# Nanobody design against bacterial uS17

The target is the bacterial small ribosomal subunit protein uS17; the sequence shown may be one domain of it.

Target: MPKRILTGEVVSKSGSKTVKVKVTRRVPHPKYKKIVTLTKNYAAHDEKNQFNVGDKVRIQECRPLSATKRWEVLTAA

Starting nanobody: QVQLVESGGGLVQAGGSLRLSCAASGFTEEIWRMAWYRQAPGKEREWVAAISMSDGSTKYADSVKGRFTISRDNAKNTVYLQMNSLKPEDTAVYYCYVYTERDYWGQGTQVTVSA

Here is the predicted structure of the unmutated complex.
């Protein structure tokens, strides 16, 4: 399967190389036929510590780096 | 359509200064960040500095902190890199990079710092 790419905003940093990225989606509810807002936070690896809180960022699904960290920031190396 | 035009490179003696410019045009999508990368012969391309296009906040690689300043023209999608106290190890091709939902690269401008 192709690796999934999500776009979101950095809302916090933990440790020296982890960002928490808020991904917001607006989707039609299957039953109610109205748009709902879904928000989920992802822990993503920022190897070069390039992103700050408030930055928009692309994250890509990766091999698990820890029990809870399966994403990395997607930018130029 | 999309264009990144770097300028300001050249030859300078150690201790000197140069100012690089990057003008971005033709974008139909929001630009989130602009940055400078550099690549010396035989080395991997490395990040140098970045600026957020929303709030103007900046970030620098440790090797250039205190010597380089990234800035932007608020009215344009143009960024600058003021490079002071240049060292021979700063010699590289400098690339403008635009971060959106996609990656965009300039063609690069050569900076050469002689001893």
């Amino acid at each position: 399967m192709p690796k999934r790419i999500l776009t979101g905003e950095v809302v916090s940093k933990s440790g020296s190389k982890t960002v928490k990225v808020k991904v917001t989606r607006r989707v039609p509810h299957p039953k109610y036929k109205k748009i709902v807002t879904l928000t989920k936070n992802y822990a993503a690896h920022d190897e070069k510590n390039q992103f700050n809180v408030g930055d928009k960022v692309r994250i890509q699904e990766c091999r698990p780096l820890s029990a809870t960290k399966r994403w990395e920031v997607l930018t130029a190396a | 359509q999309v264009q990144l035009v770097e300028s300001g490179g050249g030859l300078v003696q150690a201790g000197g200064s140069l100012r690089l410019s990057c003008a971005a045009s033709g974008f139909t999508e929001e630009i989130w960040r602009m940055a400078w990368y550099r690549q010396a012969p035989g080395k991997e391309r490395e990040w140098v500095a970045a600026i957020s296009m929303s709030d103007g906040s900046t970030k620098y690689a440790d090797s250039v902190k205190g010597r380089f300043t990234i800035s932007r023209d608020n009215a344009k999608n143009t960024v600058y890199l003021q490079m002071n106290s240049l060292k021979p190890e700063d010699t590289a091709v400098y690339y403008c990079y635009v971060y959106t939902e996609r990656d965009y690269w300039g063609q690069g401008t050569q900076v050469t710092v002689s001893a």

Numbering runs sequentially along each chain as shown and does not follow an antibody scheme. The structures, and every effect on binding described here, are a prediction model's output: plausible estimates, not measurements.

## Trp32→Asp

This candidate replaced one CDR1 residue of the starting design, the first template, and its predicted affinity fell sharply. Trp32 had lain against the target's Thr7, Lys56 and Arg58. With Asp there, the model found no reliable placement for the nanobody. Asp's negative charge might seem suited to Lys56 and Arg58, but a small acidic side chain probably cannot replace the broad contact surface of Trp. The template kept Trp32.

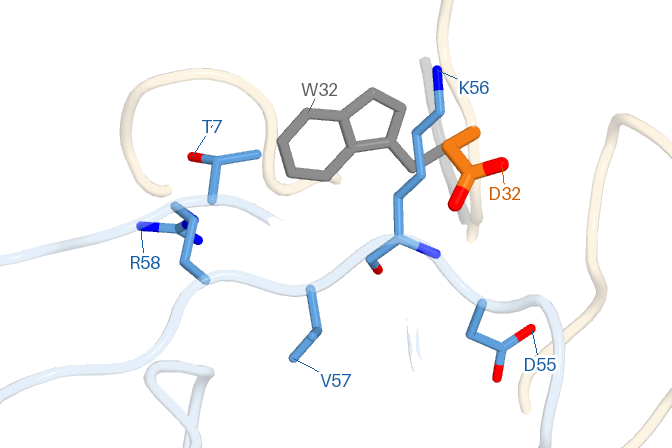
Trp32→Asp laid onto the earlier design's pose, with the old side chain gray, the new one orange and target residues, including Thr7, Lys56 and Arg58, blue. Dashes in these pictures mark polar contacts in a single prediction; the text counts only contacts that most of the models share.

## Trp32→Leu + Thr100→Ser

Here a CDR1 mutation was paired with one in CDR3, and the candidate ranked far lower in the predictions. Trp32 had covered Thr7, Lys56 and Arg58 of the target, while Thr100 had made a hydrogen bond to Arg58 through its own backbone. Neither contact could be assessed afterwards, because the model gave no trustworthy pose. Leu is greasy but much smaller than Trp and not aromatic, which may have mattered; the pair does not show how much Ser100 contributed. The template was unchanged.

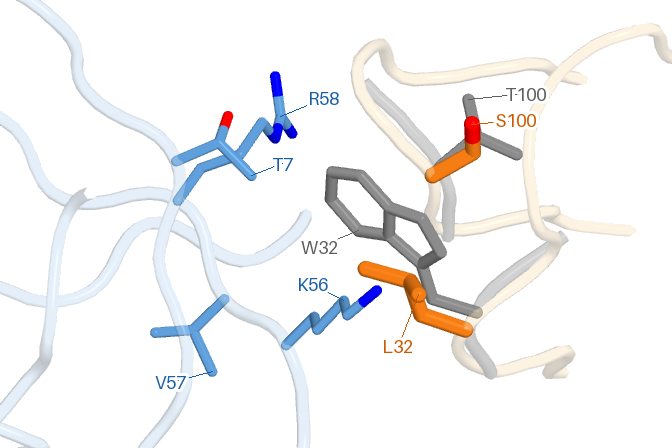
Trp32→Leu and Thr100→Ser, with target residues Thr7, Lys56, Val57 and Arg58.

## Ser54→Ala

This single CDR2 mutation left predicted affinity about where it was. Ser54 had no steady contact with the target, and neither did Ala54. Elsewhere, the binder's Trp32 also reached the target's Val57, and its Lys59 gained a hydrogen bond to the backbone of Asn49, without a visible benefit in ranking. Losing a hydroxyl that touched nothing would be expected to cost little. The template stayed as it was.

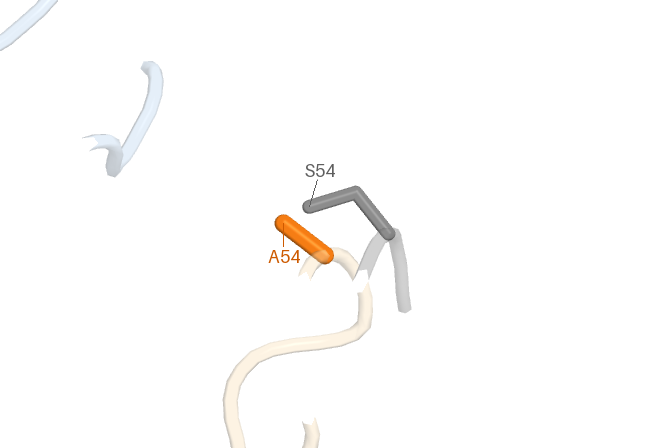
Ser54→Ala, with no target residue close enough to be drawn.

## Tyr99→Glu + Asp103→Asn

Both mutations were in CDR3, and together they were computed to be strongly unfavorable. Tyr99 had packed against the target's Phe51, Val57, Arg58 and Thr75, and its side chain had hydrogen-bonded to the backbone of Arg58 and Leu74. Asp103 had formed a salt bridge with Arg58. The model no longer offered a dependable pose. Neutral Asn cannot form that salt bridge and Glu has no aromatic ring, so either change could plausibly have done harm. The two were not separated, and both original residues remained.

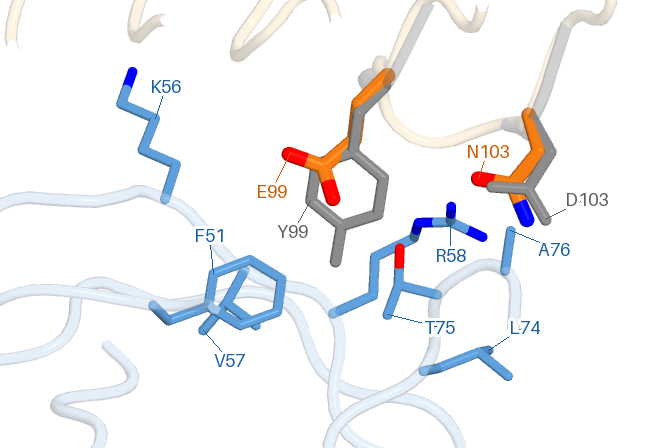
Tyr99→Glu and Asp103→Asn laid onto the earlier design's pose, near target residues Phe51, Val57, Arg58 and Leu74.

## Arg102→Tyr

Swapping this CDR3 residue made essentially no difference to predicted affinity. Arg102 had only grazed the target's Arg58, and Tyr102 did the same. The binder's Lys59 picked up a hydrogen bond to the backbone of Asn49, again with no clear gain. A side chain at the edge of the contact probably has little influence, whether charged or aromatic. Arg102 stayed in the template.

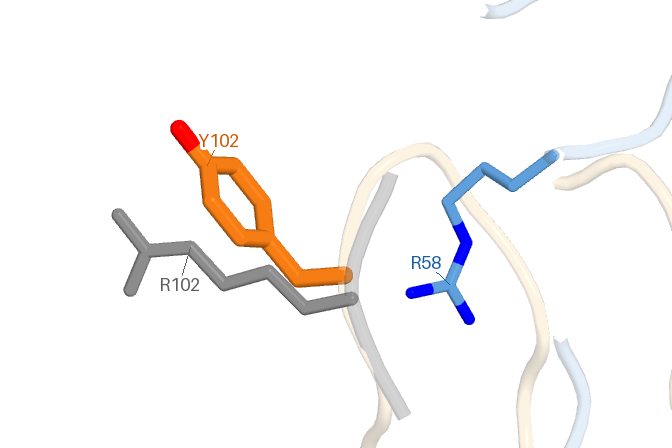
Arg102→Tyr beside target residue Arg58.

## Tyr97→Phe + Tyr99→Val

This candidate altered two CDR3 tyrosines and was predicted to impair binding severely. Tyr97 had hydrogen-bonded to the target's Thr75 and to the backbone of Ala76, while also packing on Ala76. Tyr99 had held its wide contact with Phe51, Val57, Arg58 and Thr75. No confident arrangement survived. Phe keeps a ring but lacks Tyr's hydroxyl; Val keeps some greasiness but loses both ring and hydroxyl. Those losses may explain the drop, though not how it divides between the positions. The template kept both tyrosines.

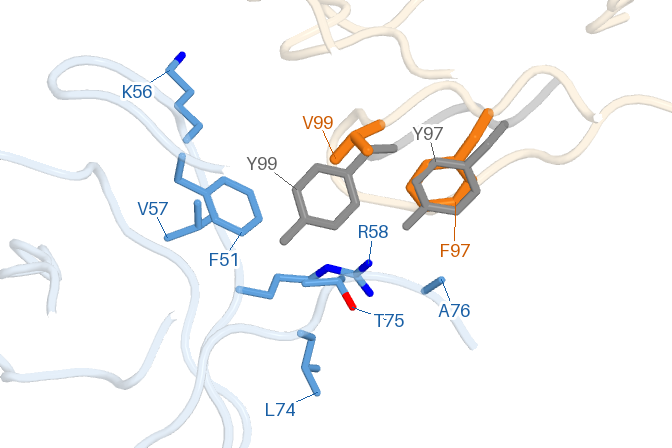
Tyr97→Phe and Tyr99→Val, with target residues including Phe51, Arg58, Thr75 and Ala76.

## Asp55→Ser + Tyr99→Ser

With one mutation in CDR2 and one in CDR3, this candidate ranked clearly lower by prediction. The binder's Asp55 had no steady contact before, and Ser55 had none after. At position 99, the whole set of Tyr contacts disappeared. The binder's Lys59, Tyr97 and Thr100 also lost hydrogen bonds to the target's Asn52, Thr75 and Arg58 respectively. Trp32 reached Val57 and Ser57 bonded to Asn52, but these gains did not make up the difference. Ser is probably too small to fill Tyr99's role, although the paired change prevents a firm assignment. Neither mutation was carried forward.

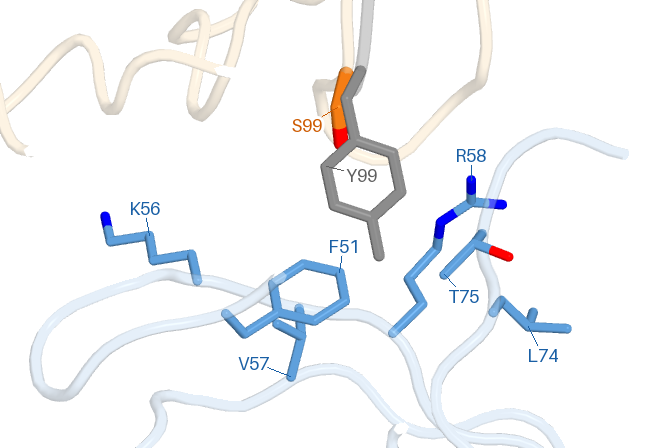
Tyr99→Ser near target residues Phe51, Val57, Arg58, Leu74 and Thr75.

## Ser57→Trp + Tyr97→Asn

This pair, in CDR2 and CDR3, was predicted to improve binding and became the new template. Ser57 had made no steady contact, whereas Trp57 packed on the target's Gln50, Phe51 and Asn52. Asn97, by contrast, only brushed Ala76 and gave up Tyr97's hydrogen bonds. The binder's Arg33 exchanged a bond to Gln50's backbone for one to its side chain, and Trp32 shifted from Arg58 towards Val57. The large aromatic surface of Trp57 is a plausible source of the gain, but the pair was not tested apart.

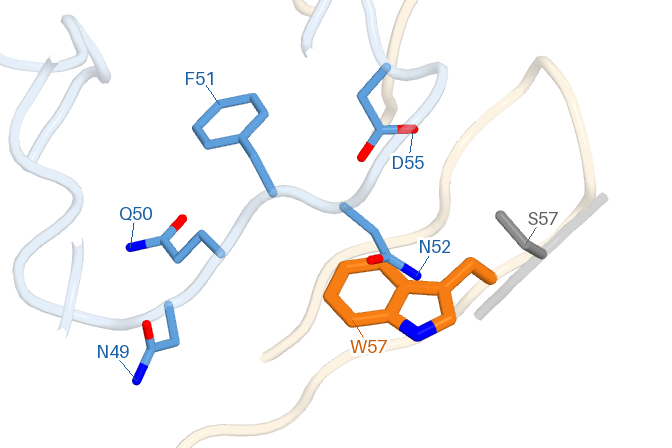
Ser57→Trp, with target residues Asn49, Gln50, Phe51, Asn52 and Asp55.

## Lys59→Tyr

Made on the new template, this CDR2 mutation caused a large fall in predicted affinity. Lys59 had packed only on the target's Asn49, a modest contact, yet with Tyr59 the model could not place the nanobody reliably. The lost contact alone does not explain so large an effect, and the reason remains open. Lys59 was retained.

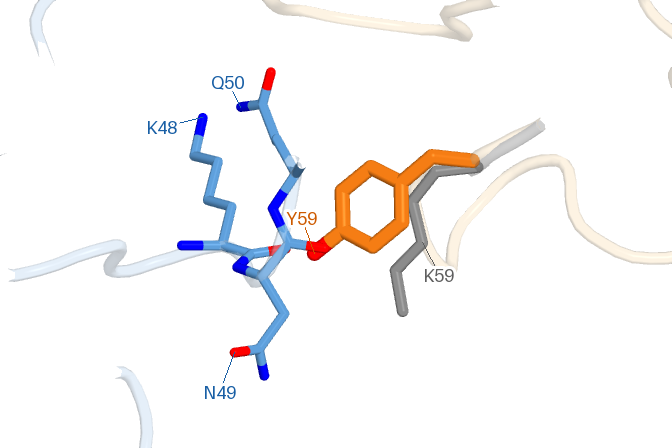
Lys59→Tyr laid onto the earlier design's pose, near target residues Lys48, Asn49 and Gln50.

## Tyr99→Gly + Arg102→Gly

Two CDR3 side chains were removed here, and the candidate ranked far lower in the model's estimate. Tyr99 had contacted Phe51, Val57, Arg58 and Thr75 of the target and bonded to the backbone of Arg58 and Leu74; Arg102 had merely skimmed Arg58. No reliable pose remained. Gly has no side chain to replace Tyr's ring, a likely problem, but this pair could not settle whether Gly102 added to it. The template kept Tyr99 and Arg102.

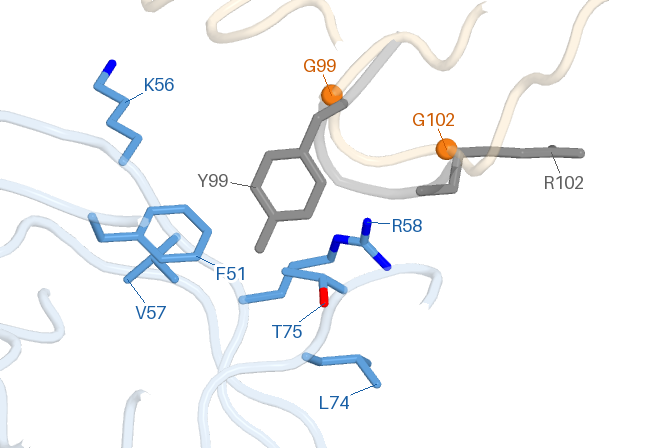
Tyr99→Gly and Arg102→Gly laid onto the earlier design's pose, with target residues including Phe51, Val57, Arg58 and Thr75.

## Ser54→Val + Arg102→Leu

This CDR2 and CDR3 combination was computed to be unfavorable, by a plain margin. Ser54 had lightly touched the target's Gly54 and Asp55, while Val54 had no steady contact. Leu102 still only grazed Arg58. Elsewhere, the binder's Ser52 lost its hydrogen bond to Asp55 and Tyr99 stopped packing on Thr75. Lys59 gained packing on Gln50 and Asn52 but came close to Lys13, which carries the same charge. These indirect losses may account for the decline; which mutation prompted them is unknown. Neither was adopted.

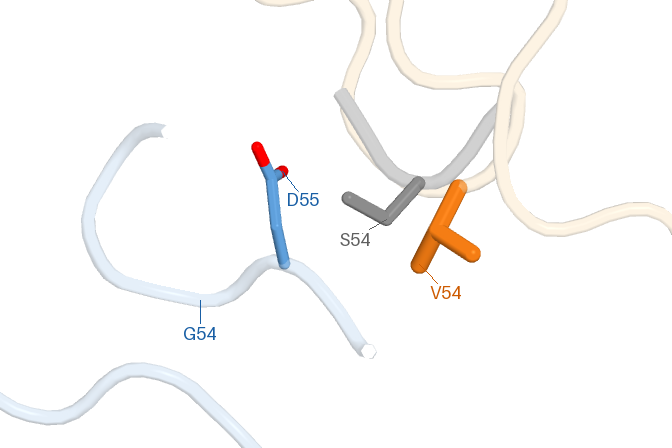
Ser54→Val near target residues Gly54 and Asp55.

## Tyr99→Gly

Tested alone, this CDR3 mutation was predicted to weaken binding greatly. As before, the template's Tyr99 packed on the target's Phe51, Val57, Arg58 and Thr75 and bonded to the backbone of Arg58 and Leu74. Gly offers neither ring nor hydroxyl, and the model again returned no dependable pose. Losing Tyr99's side chain was therefore enough by itself for a large predicted penalty. Tyr99 stayed.

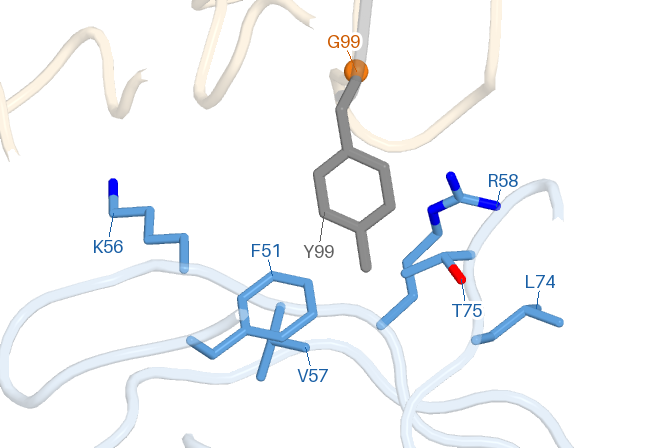
Tyr99→Gly laid onto the earlier design's pose, near target residues Phe51, Val57, Arg58, Leu74 and Thr75.

## Asp55→Ser + Lys59→Ser

Both CDR2 mutations replaced a charged residue with Ser, and predicted affinity rose; the pair entered the template. The binder's Asp55 had sat near the target's own Asp55, placing two negative charges together, while Ser55 lightly touched that residue without the charge. Ser59 exchanged Lys59's packing on Asn49 for packing on Gln50, and the binder's Trp47 gained contact with Lys48. Relief of the like-charge clash is a reasonable explanation, but the contribution of Ser59 was not isolated.

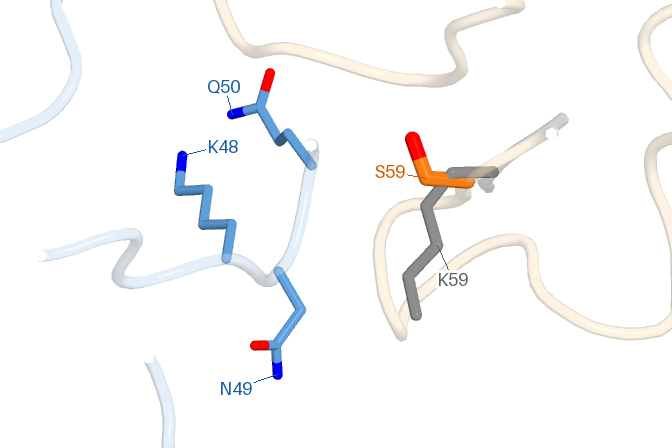
Lys59→Ser, with target residues Lys48, Asn49 and Gln50.

## Ser54→Ala on the updated template

Retried in the new CDR2 setting, this mutation again ranked about level with the template in the predictions. Ser54 had made only slight contact with the target's Gly54 and Asp55, and Ala54 made none that lasted. So small a contact probably contributed little. Ser54 remained.

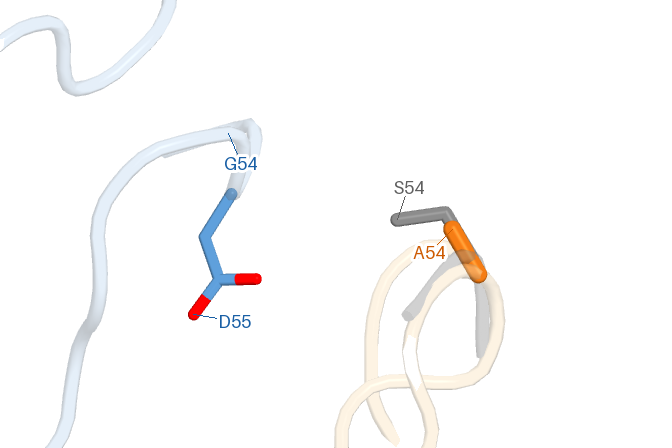
Ser54→Ala near target residues Gly54 and Asp55.

## Ser55→Arg

This CDR2 mutation was predicted to impair binding, clearly though not drastically. Ser55 had lightly touched the target's Asp55. Arg55 skimmed Val53, Gly54 and Asp55 without forming a salt bridge, even though its positive charge is opposite to that of Asp55. Its larger size may have suited the spot poorly, but the contacts do not establish the cause. The template kept Ser55.

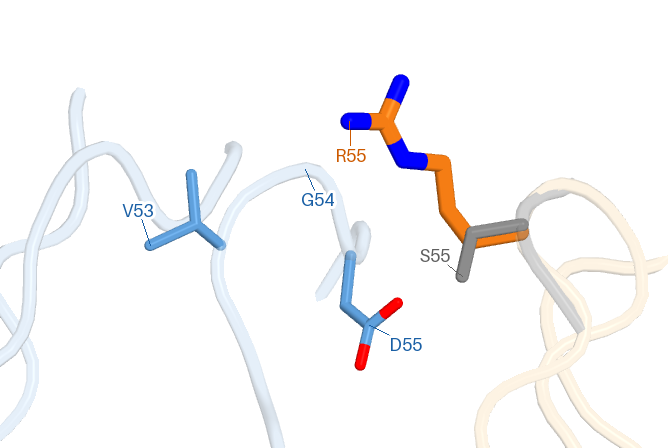
Ser55→Arg, with target residues Val53, Gly54 and Asp55.

## Ser52→Thr

A single CDR2 mutation, this one ranked higher by prediction and was carried forward. Ser52 had hydrogen-bonded to the target's Asp55; Thr52 kept that bond and also packed on Phe51 and Asp55. Around it, the binder's Ser54 bonded to Gly54's backbone, Ser55 bonded to Asp55 through its own backbone, and Arg33 packed on Thr75. Asp103 lost a contact with Ala76. Thr's extra methyl group probably added useful packing while its hydroxyl preserved the polar link.

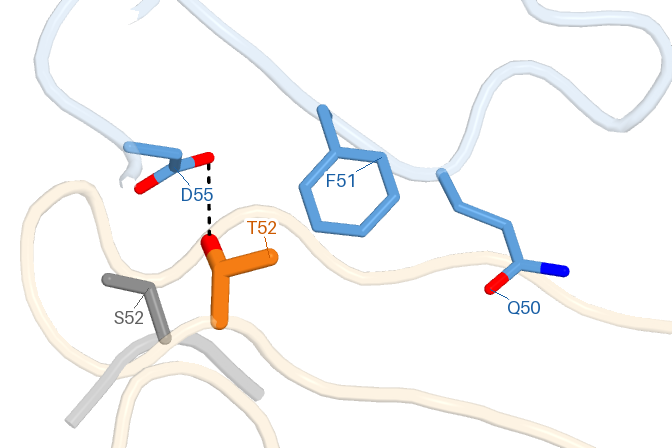
Ser52→Thr near target residues Gln50, Phe51 and Asp55.

## Thr52→Gln

Changing the new Thr52 in CDR2 brought a steep drop in predicted affinity. Gln52 still packed on the target's Phe51 and Asp55, but its hydrogen bond went to the backbone of Gln50 instead of to Asp55. The bonds from the binder's Ser54 to Gly54 and from Ser55's backbone to Asp55 also vanished. Gln is polar too, but its greater length probably fits less well than compact Thr. Thr52 was kept.

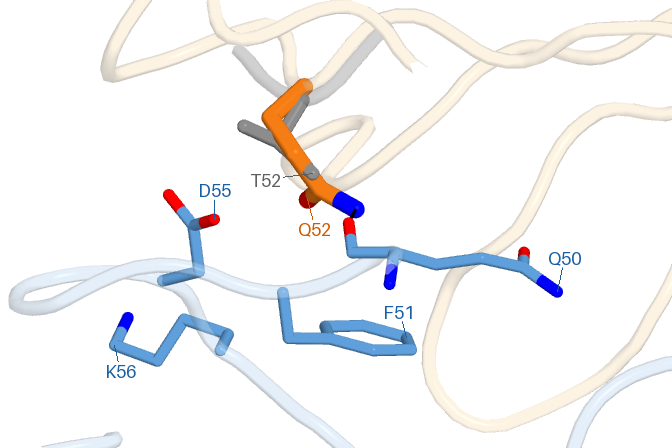
Thr52→Gln, with target residues Gln50, Phe51, Asp55 and Lys56.

## Ser55→Asp + Tyr99→Arg

This CDR2 and CDR3 pair was computed to be highly unfavorable. Ser55 had bonded to the target's Asp55 through both its backbone and its side chain, and Tyr99 had kept its broad contact around Phe51, Val57, Arg58 and Thr75. The model found no convincing pose for the candidate. Asp55 would bring a negative charge back towards the target's Asp55, and Arg99 would put a positive one near Arg58; such repulsion is a possible cause, with the shares unknown. The template retained Ser55 and Tyr99.

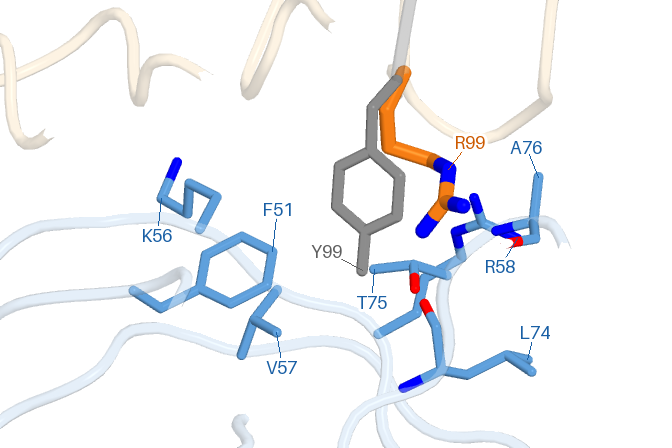
Tyr99→Arg laid onto the earlier design's pose, with target residues including Phe51, Arg58, Leu74 and Thr75.

## Ser59→Glu

This CDR2 mutation sent predicted affinity down by a large margin. Ser59 had packed on the target's Gln50, whereas Glu59 only brushed Asn49, Gln50 and Asn52. The binder's Trp47 lost Lys48, and Arg33 lost Thr75 while switching its hydrogen bond from Gln50's side chain to its backbone. Glu is larger than Ser and charged, which may have disturbed this patch, though the contacts do not fully explain so large a fall. Ser59 remained.

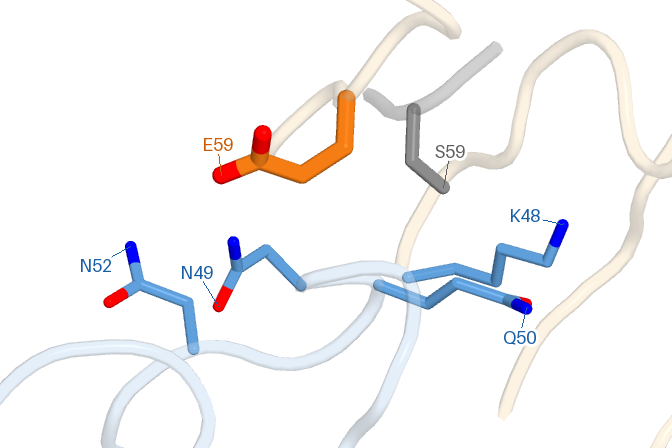
Ser59→Glu near target residues Lys48, Asn49, Gln50 and Asn52.

## The best design

The overall best was the template carrying Ser52→Thr, Asp55→Ser, Ser57→Trp, Lys59→Ser and Tyr97→Asn. It ranked far higher than the starting nanobody in predicted affinity, and its modelled interface was confident.

Final nanobody: QVQLVESGGGLVQAGGSLRLSCAASGFTEEIWRMAWYRQAPGKEREWVAAITMSSGWTSYADSVKGRFTISRDNAKNTVYLQMNSLKPEDTAVYYCNVYTERDYWGQGTQVTVSA

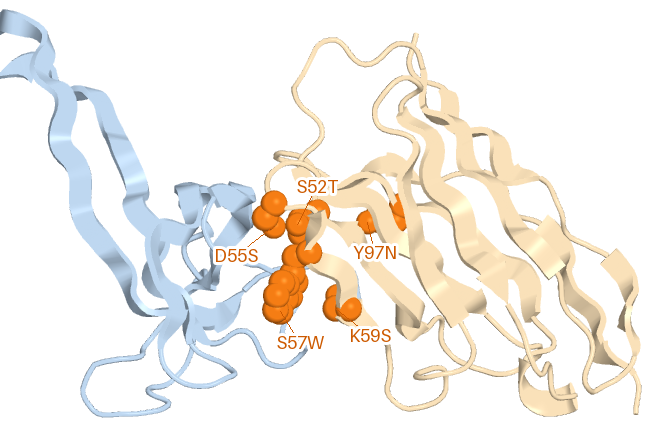
The whole final complex, with the target pale blue, the binder pale orange and the side chains that differ from the start shown as orange spheres.

## What this target wants from a binder

The predictions favor a large aromatic side chain at the center of CDR3. Tyr99 contacted the target's Phe51, Val57, Arg58 and Thr75, and every candidate that replaced it ranked lower. Only Gly was tested alone, so the cost of Glu, Val, Ser or Arg is less certain. Trp32 also looks important: Asp alone was heavily penalized, as was Leu in a pair. Trp57 offers a further aromatic contact, on Asn49 to Asn52, though its benefit was never separated from that of Asn97.

Facing the target's Asp55, the predictions favor small, uncharged, hydroxyl-bearing residues. Thr52 did better than both Ser and the longer Gln. Ser55 did better than Arg, and the candidates suggest avoiding Asp there, with doubt because both relevant mutations came in pairs. At position 59, Ser was accepted as part of a favorable pair, while Tyr and Glu were each strongly unfavorable alone.

Acidic residues suit the target's basic side chains where they form salt bridges, as Glu30 does with Lys56 and Asp103 with Arg58. Glu30 was never varied, and Asp103 was changed only alongside Tyr99, so their value is inferred from contacts. Position 54 tolerated Ala, and position 102 tolerated Tyr, so both seem poor places to look for large gains.